User: The target is a SnoaL-like domain-containing protein from Pseudomonadota, and the binder is a nanobody.

Target sequence: MTDQAFEQLLLRFTAAAEAGDGQAFAACFTPDGIYHDYIYGDHQGHADIAHMLVNLFRRDAGPDYRWEMRDPVCNGRIGYAWSLSSFTSQVPEFAGRSVVIDGMSRFGLRDGLICDYSESVNGGVAMAQLGVAAPRIEKVLQRWAKQLRERPAVQAYLQRPKGRWPGPAQ

Starting nanobody: QVQLQESGGGLVQAGGSLRLSCAGSGRTSSIPTMAWFRQAPGKEREFVSSINWRTSITVYRDSVKGRFTIARDNAANAVYLQMNSLKPEDTAVYYCAAYISIFGRRYWGQGTQVTVSS

Structure prediction before any mutation:
Amino acid sequence: MTDQAFEQLLLRFTAAAEAGDGQAFAACFTPDGIYHDYIYGDHQGHADIAHMLVNLFRRDAGPDYRWEMRDPVCNGRIGYAWSLSSFTSQVPEFAGRSVVIDGMSRFGLRDGLICDYSESVNGGVAMAQLGVAAPRIEKVLQRWAKQLRERPAVQAYLQRPKGRWPGPAQ
Amino acid sequence: QVQLQESGGGLVQAGGSLRLSCAGSGRTSSIPTMAWFRQAPGKEREFVSSINWRTSITVYRDSVKGRFTIARDNAANAVYLQMNSLKPEDTAVYYCAAYISIFGRRYWGQGTQVTVSS
């Protein structure tokens, strides 16, 4: 996949999310593709991914949701972009609060589509903008830290043999 | 805590119907999104249908559209899955799931067996 093709895929991806179009959003994924979300969990396959967008994400983020992927780069199998999104909360507890979130999105790519989506986002910054109390922010972040440690790639990393770290090149 | 209990499973002949129910107990003041998943022997658990409790917006797996209907019953505080025109490939354990809050986890029921004989 070229950088230009990856950019076009990401334009379709974010446009579908802004429109709340679950079928168009899921179509950006391979049939077995998986969306990993810290808040809503893992969603695999087109119907589950459409469900996540329509009945979870758009339930909470509402009709004013905006999402951009900036500076997209890929090597054909893996892509990254700077993610910038905003919404006016529809969560009853935090209704009407304005939120801006940034982070980095990682894209596993296969057959010109996304096979594995994950993100590193500034969730604490989002929760502060929502007005979430500090003890609750800490509890949520502790849960996300646990989820991070449970990811198979992170478990493999944590189990690497003890030894000398080779250091950065130079 | 939220606990979910499925009911309504059983043995049915192809072409028949079943109605699954999922009742929630515990803290239910934050009306959730509810979903049905299923798992056939030797296969991964797969999404079947979901409903947003507040807006009634629904999502269906393509292979069940037109045959299955998800609906809520506000009086019973329950969600149903009406399954019509059942096929042997619908044979699975059916699980209810609830998405209670944006910071909560997904809750699962224990499952109910649906068996469709030819």
């Amino acid at each position: 996949m070229t950088d230009q093709a990856f950019e076009q895929l990401l334009l379709r991806f974010t446009a579908a999310a802004e429109a709340g179009d679950g079928q168009a959003f899921a179509a950006c994924f391979t049939p077995d593709g998986i969306y990993h979300d810290y808040i809503y969990g893992d969603h695999q396959g087109h119907a589950d991914i459409a469900h996540m967008l329509v009945n979870l994400f758009r339930r909470d983020a509402g009709p004013d949701y905006r999402w951009e992927m900036r500076d997209p780069v890929c090597n054909g199998r893996i892509g990254y972009a700077w993610s910038l999104s905003s919404f006016t909360s529809q969560v009853p507890e935090f209704a009407g609060r304005s939120v801006v979130i940034d982070g980095m999105s990682r894209f596993g790519l296969r057959d010109g589509l996304i096979c594995d989506y994950s993100e590193s986002v500034n969730g604490g910054v989002a929760m502060a903008q929502l007005g979430v109390a500090a003890p609750r922010i800490e509890k949520v972040l502790q849960r996300w830290a646990k989820q991070l440690r449970e990811r198979p790639a992170v478990q493999a990393y944590l189990q690497r043999p003890k030894g000398r770290w080779p250091g950065p090149a130079q | 805590q939220v606990q979910l209990q499925e009911s309504g499973g059983g043995l049915v002949q192809a072409g028949g119907s079943l109605r699954l129910s999922c009742a929630g107990s515990g803290r239910t003041s934050s009306i959730p999104t509810m979903a049905w998943f299923r798992q056939a022997p030797g296969k991964e658990r797969e999404f079947v249908s979901s409903i947003n409790w507040r807006t009634s917006i629904t999502v269906y797996r393509d292979s069940v559209k037109g045959r299955f209907t998800i609906a809520r019953d506000n009086a019973a505080n329950a969600v149903y899955l009406q399954m019509n025109s059942l096929k042997p490939e619908d044979t699975a354990v059916y699980y209810c799931a609830a998405y209670i809050s944006i910071f909560g986890r997904r809750y699962w029921g224990q499952g109910t067996q649906v068996t469709v004989s030819s």

Where do they meet?

Expert: On a largely helical surface with adjoining loops. All structures and binding changes here are computational predictions, not observations. Residues are numbered sequentially along each chain, without an antibody scheme.

Binder T33, S50, I57 and Y99 hydrogen-bond to a stretch containing target H51, N55 and R59, while framework F37 and F47 rest against target D48. In CDR3, binder I102 and F103 reach a more hydrophobic region that includes target I39, V91, F94 and M127.

User: What happens with binder P32->D and T33->Y in CDR1, plus V59->H in CDR2?

Expert: The variant ranks far worse, with no reliable placement. Binder T33 normally hydrogen-bonds to target R59 and the N55 backbone, and binder V59 rests on target H51 and V54. Rings may crowd these spots, though no swap is isolated.

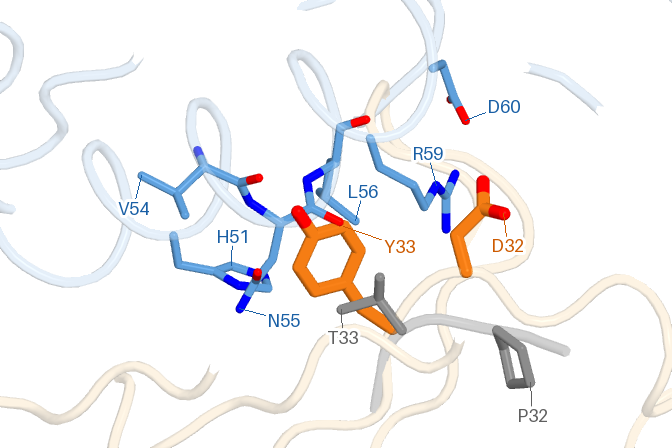
Binder T33->Y and P32->D near target N55, L56 and R59, with old side chains gray, new ones orange and target residues blue. The close-ups each come from a single predicted structure, whose polar contacts are dashed; only those that persist from model to model count as bonds in the text.

User: And I51->T and V59->S in CDR2, with I102->M in CDR3?

Expert: This also ranks far below the start, and its pose is uncertain. Serine plausibly gives up valine's nonpolar contact with target H51 and V54. Binder I51 only grazes target N55, but might support its own loop.

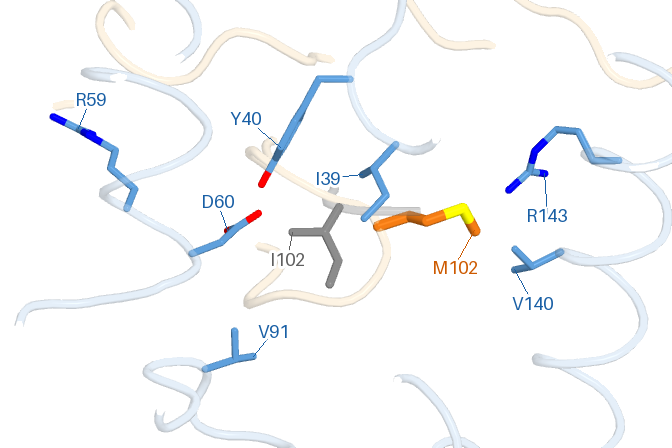
Binder I102->M near target I39, D60 and V91.

User: What about pairing P32->D with I102->M?

Expert: The pair ranks better and becomes the working design. Binder D32 packs against target R59, which proline only brushes. The longer, flexible methionine keeps target I39, D60 and V91 and adds L130. Elsewhere, binder R54 gains a salt bridge to target D60. Either swap could be responsible, and the earlier setbacks now point toward their companions.

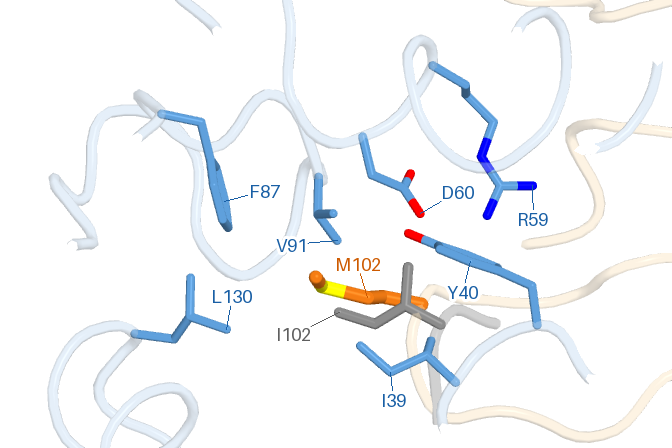
Binder I102->M among target I39, D60, V91 and L130.

User: How does T55->I in CDR2 fare with Y99->L and F103->L in CDR3?

Expert: The modelled interface deteriorates sharply, leaving no dependable pose. Leucine cannot reproduce binder Y99's hydrogen bond to target H51, and offers less surface than F103 to target F94, M127 and V140. Either loss could matter, whereas binder T55 has no stable contact to lose.

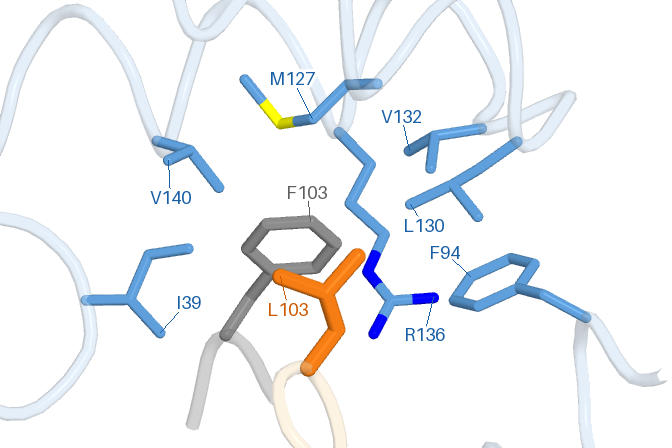
Binder F103->L beside target F94, M127 and V140.

User: Suppose the round combines S50->T in CDR2 with Y99->H and F103->N.

Expert: It ranks far worse and cannot be placed confidently. Binder S50 and Y99 both hydrogen-bond to target H51, so two of its partners change together. Polar asparagine also seems ill suited to the hydrophobic patch that binder F103 covers.

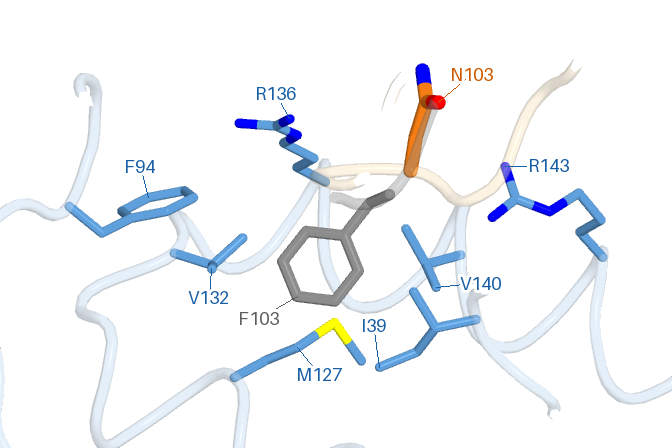
Binder F103->N near target I39, F94 and M127.

User: What do S56->L and I57->T in CDR2 do?

Expert: The ranking is essentially unchanged, so neither is kept. Binder position 56 has no lasting contact either way. Position 57 bonds to target N55 through its backbone, which threonine does too.

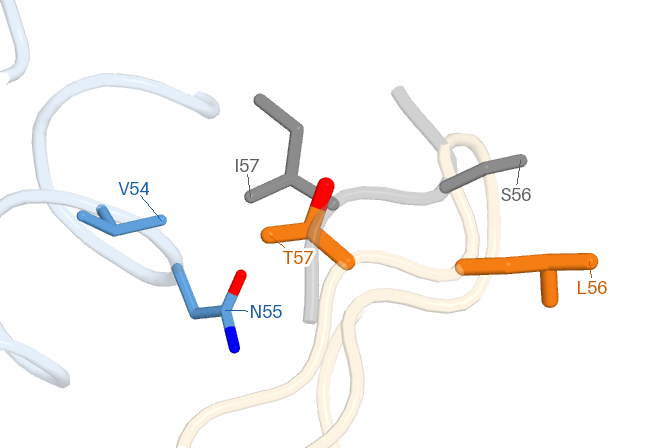
Binder I57->T and S56->L beside target V54 and N55.

User: And one swap in each CDR: D32->G, W53->L and S101->Y?

Expert: The modelled interface improves, and all three enter the working design. Where binder S101 only skims target R59 and R136, tyrosine lies against target R59, V91 and P92. Binder G32 retains little contact with target R59, position 53 still makes no steady contact, and binder R54 loses its salt bridge. The ring's broad packing surface is a plausible, unisolated source of the gain.

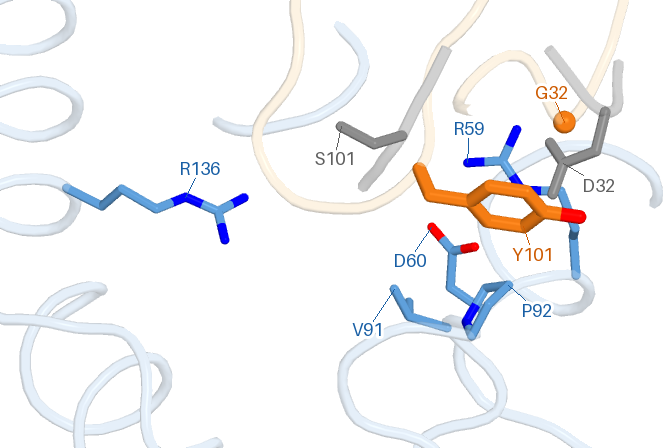
Binder S101->Y and D32->G near target R59, V91 and P92.

User: What follows from N52->L in CDR2, with F103->L and R105->S in CDR3?

Expert: The result is about level, and the working design stands. Binder L103 touches fewer residues than phenylalanine, but packs against target M127 and V132 and keeps its backbone bond to target R143. Binder L52 adds packing with target R59, while position 105 stays peripheral. Leucine is thus tolerated at 103 in this company, which casts suspicion on the earlier Y99->L.

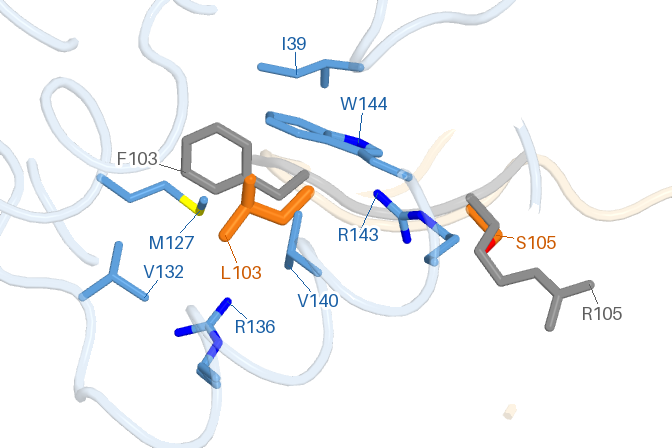
Binder F103->L and R105->S near target M127, V132 and R143.

User: How about R54->G in CDR2, with Y99->K and R105->G?

Expert: That ranks far worse. Binder K99 reaches target Y40, L56 and R59, but loses tyrosine's hydrogen bond and packing with target H51. Both binder arginines have only glancing contacts, so losing the tyrosine is the likelier cause.

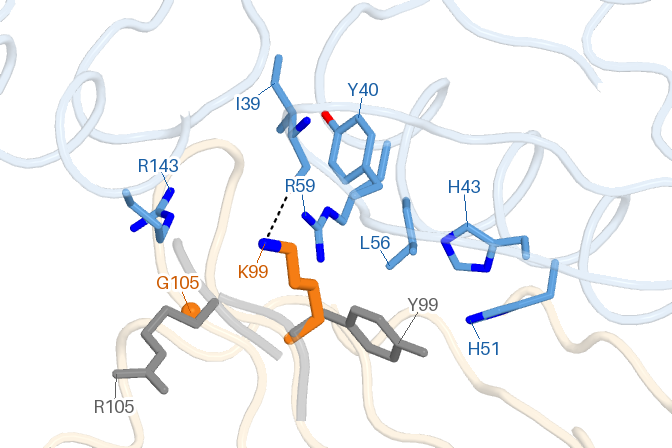
Binder Y99->K and R105->G with target Y40, H51, L56 and R143.

User: What of S30->G in CDR1, with R54->A and I57->T?

Expert: This ranks better, and the working design takes all three. The contacts do not explain why. Binder position 30 has no steady partner, alanine drops a faint contact with target Q90, and binder T57 preserves the backbone bond to target N55.

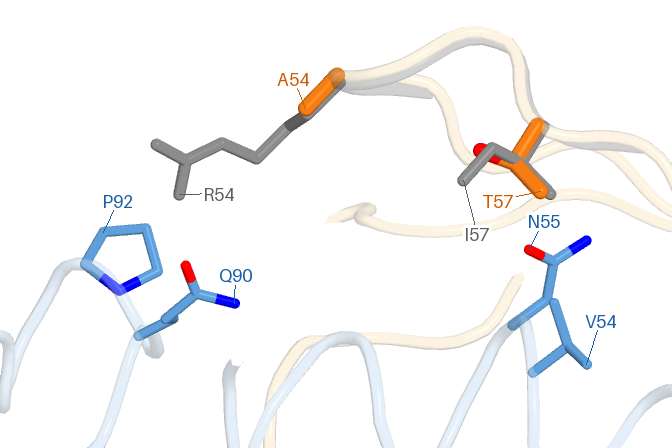
Binder I57->T and R54->A near target N55 and Q90.

User: Next, V59->S with M102->Y?

Expert: The ranking is much worse, and no trustworthy pose emerges. Binder V59 covers target A50, H51 and V54, while binder M102 fits against target D60, F87 and V91. Serine may be too small and polar, or tyrosine too bulky. Both rounds containing V59->S fare badly, though neither tests it alone.

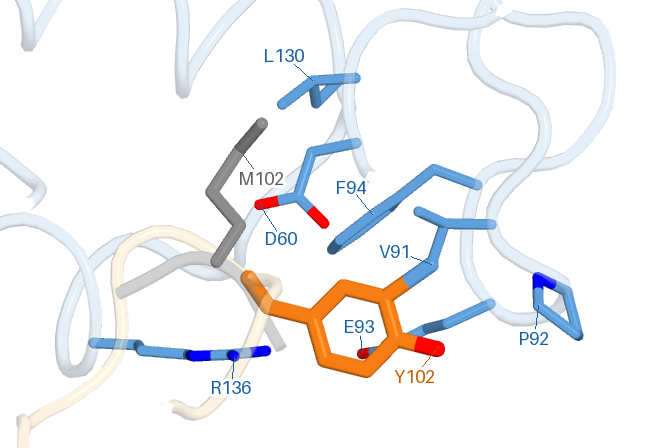
Binder M102->Y near target D60, V91 and F94.

User: And T33->I, with I100->W and F103->M in CDR3?

Expert: Here the modelled interface deteriorates greatly, with no settled placement. Isoleucine lacks the hydroxyl that binder T33 offers target N55 and R59. Tryptophan adds bulk where binder I100 just brushes target R59, and methionine replaces a well-packed ring. Their effects cannot be separated.

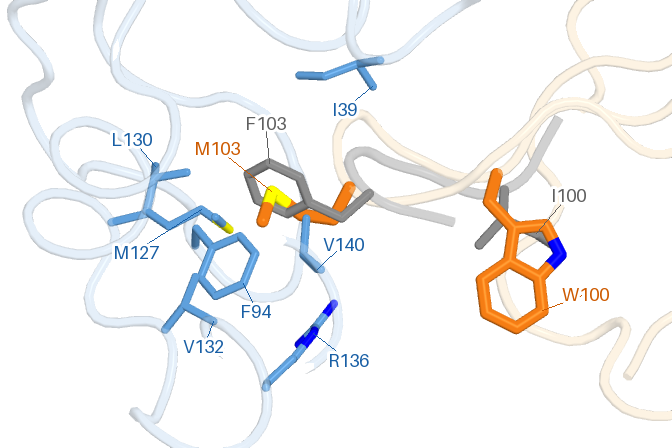
Binder F103->M and I100->W with target I39, F94 and M127.

User: What does T58->L in CDR2 give alongside Y99->R and Y101->W?

Expert: A far worse ranking, without a reliable pose. Arginine probably cannot mimic binder Y99's fit against target H51 and L56, and tryptophan may disturb the packing at target V91 and P92. Binder T58 has only marginal contact with target N55.

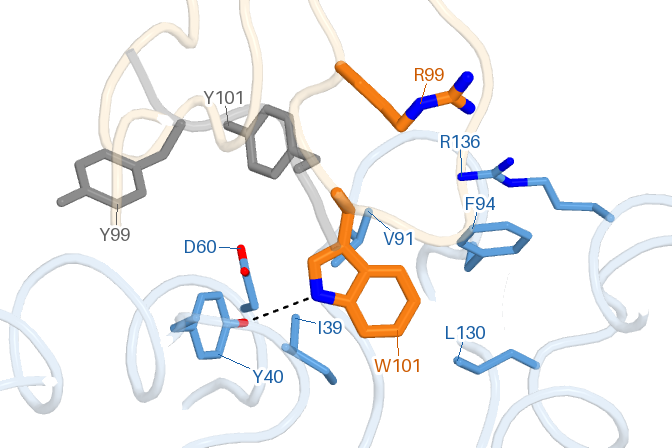
Binder Y101->W and Y99->R with target Y40, D60 and V91.

User: How do G32->R and S50->N compare?

Expert: They rank far below the working design, and the geometry is unresolved. Binder S50 hydrogen-bonds to target H51 and N55 at a spacing that asparagine may overshoot. Arginine could also bring unfavorable positive charge toward target R59.

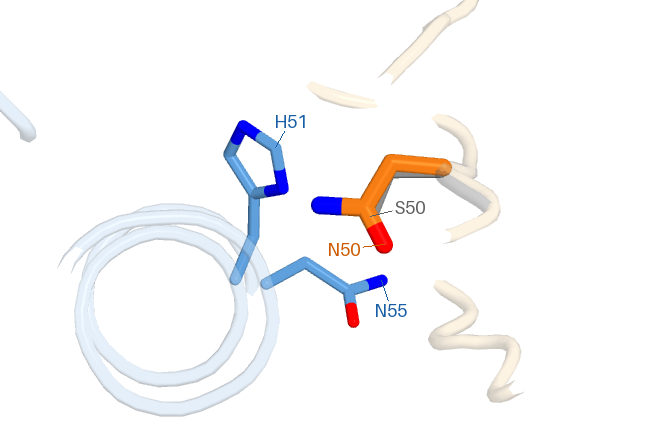
Binder S50->N beside target H51 and N55.

User: What about T33->W with S50->T?

Expert: The modelled interface deteriorates steeply, and the binder has no convincing placement. Tryptophan replaces a small hydrogen-bonding group beside target N55 and R59 with a large ring system. Threonine keeps a hydroxyl at binder position 50, but its extra methyl might crowd target H51.

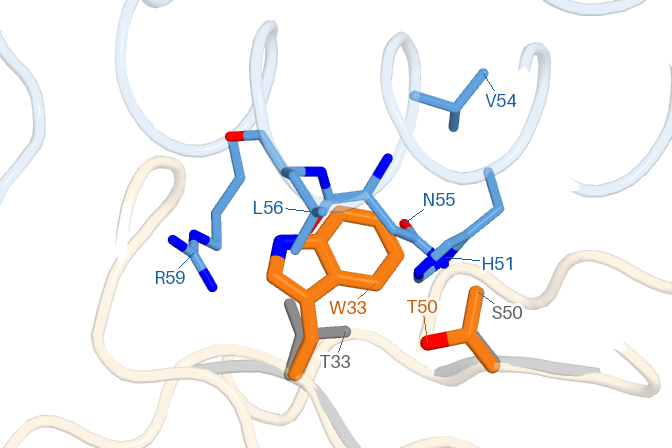
Binder T33->W and S50->T near target H51, N55 and R59.

User: And I51->S with F103->A?

Expert: This pair ranks far worse. Binder F103 packs against target I39, F94, M127, L130 and V140, whereas alanine makes only fleeting contacts. Binder M102 picks up target M127 and the backbone bond to target R143, apparently without compensating. Lost hydrophobic burial is the likely cause, although I51->S may contribute.

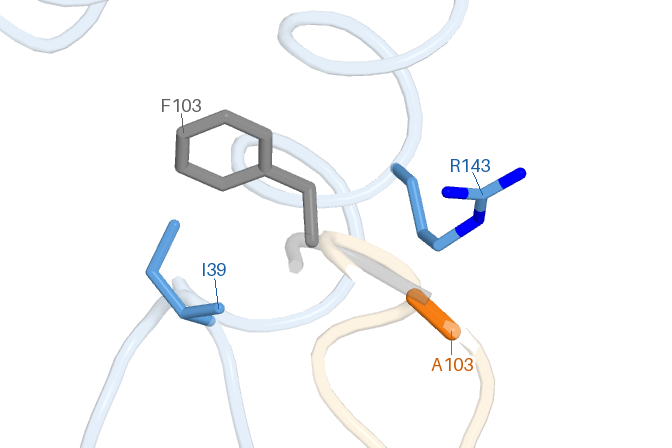
Binder F103->A near target I39 and R143.

User: What happens with G32->D and M102->I?

Expert: The variant ranks much worse. Binder D32 forms a salt bridge with target R59 but sits near negatively charged target D60. Isoleucine loses methionine's contact with target F87, and binder Y101 stops packing against target R59. Both incoming residues appear in earlier working designs, so their effect may depend on their neighbors.

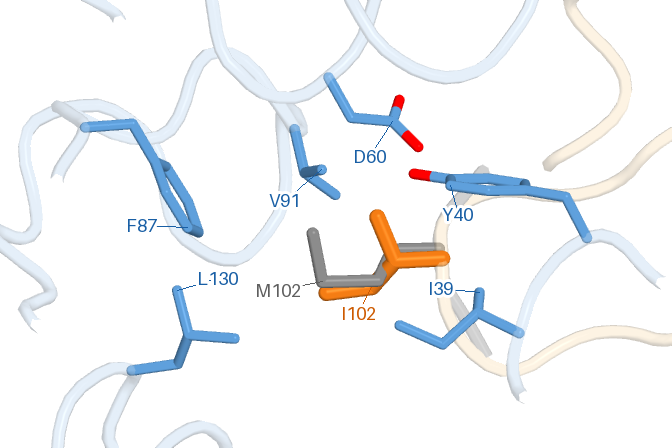
Binder M102->I among target D60, F87 and V91.

User: And T33->R with T57->N?

Expert: It ranks far worse, with no credible pose. Binder position 57 bonds to target N55 through its backbone, which asparagine could still do. The stronger suspect is arginine, which removes binder T33's hydroxyl and puts a long, positive side chain near target R59.

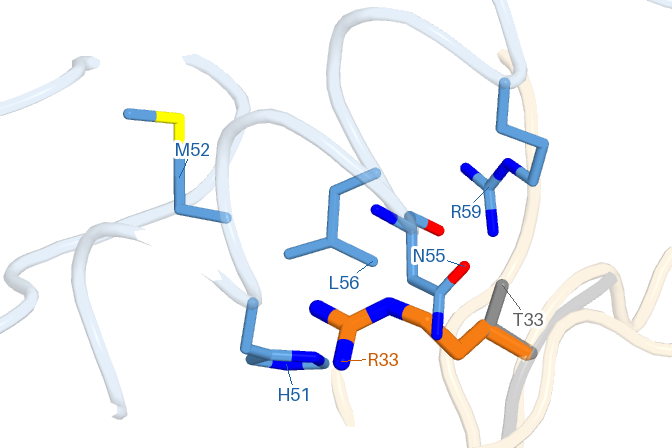
Binder T33->R near target N55, L56 and R59.

User: Which design comes out best overall?

Expert: The working design carrying S30->G, P32->G, W53->L, R54->A, I57->T, S101->Y and I102->M. It ranks far better than the start, and its interface is predicted with confidence.

Its sequence: QVQLQESGGGLVQAGGSLRLSCAGSGRTSGIGTMAWFRQAPGKEREFVSSINLATSTTVYRDSVKGRFTIARDNAANAVYLQMNSLKPEDTAVYYCAAYIYMFGRRYWGQGTQVTVSS

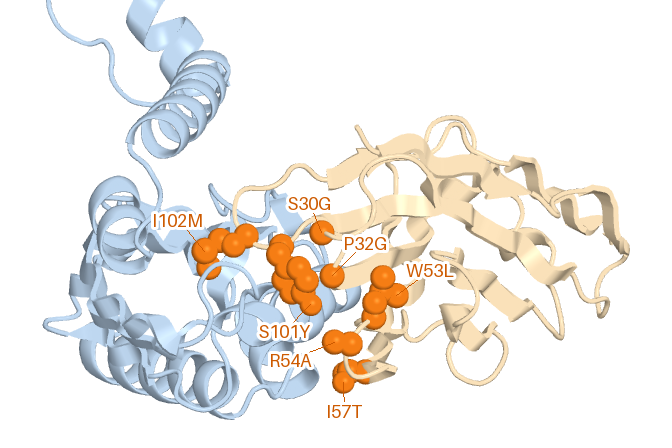
The whole final complex, with the target pale blue, the binder pale orange and side chains that differ from the start as orange spheres.

User: So what does this target want from a binder?

Expert: Around target H51, N55 and R59, the predictions favor small hydroxyl side chains at binder T33 and S50, plus the ring and hydroxyl of Y99. Binder F47 and V59 supply nonpolar packing along the same helix, while position 57 contributes through its backbone.

In CDR3, they favor tyrosine at 101 against target R59, V91 and P92, flexible methionine at 102 beside target F87 and V91, and a sizable hydrophobic residue at 103 against target M127. Phenylalanine serves there, with leucine tolerated in one combination.

They disfavor enlarging binder positions 33 or 50, making 59 polar, replacing Y99, or cutting 103 down to alanine. Because every round combines swaps, each of these single-position preferences remains an inference.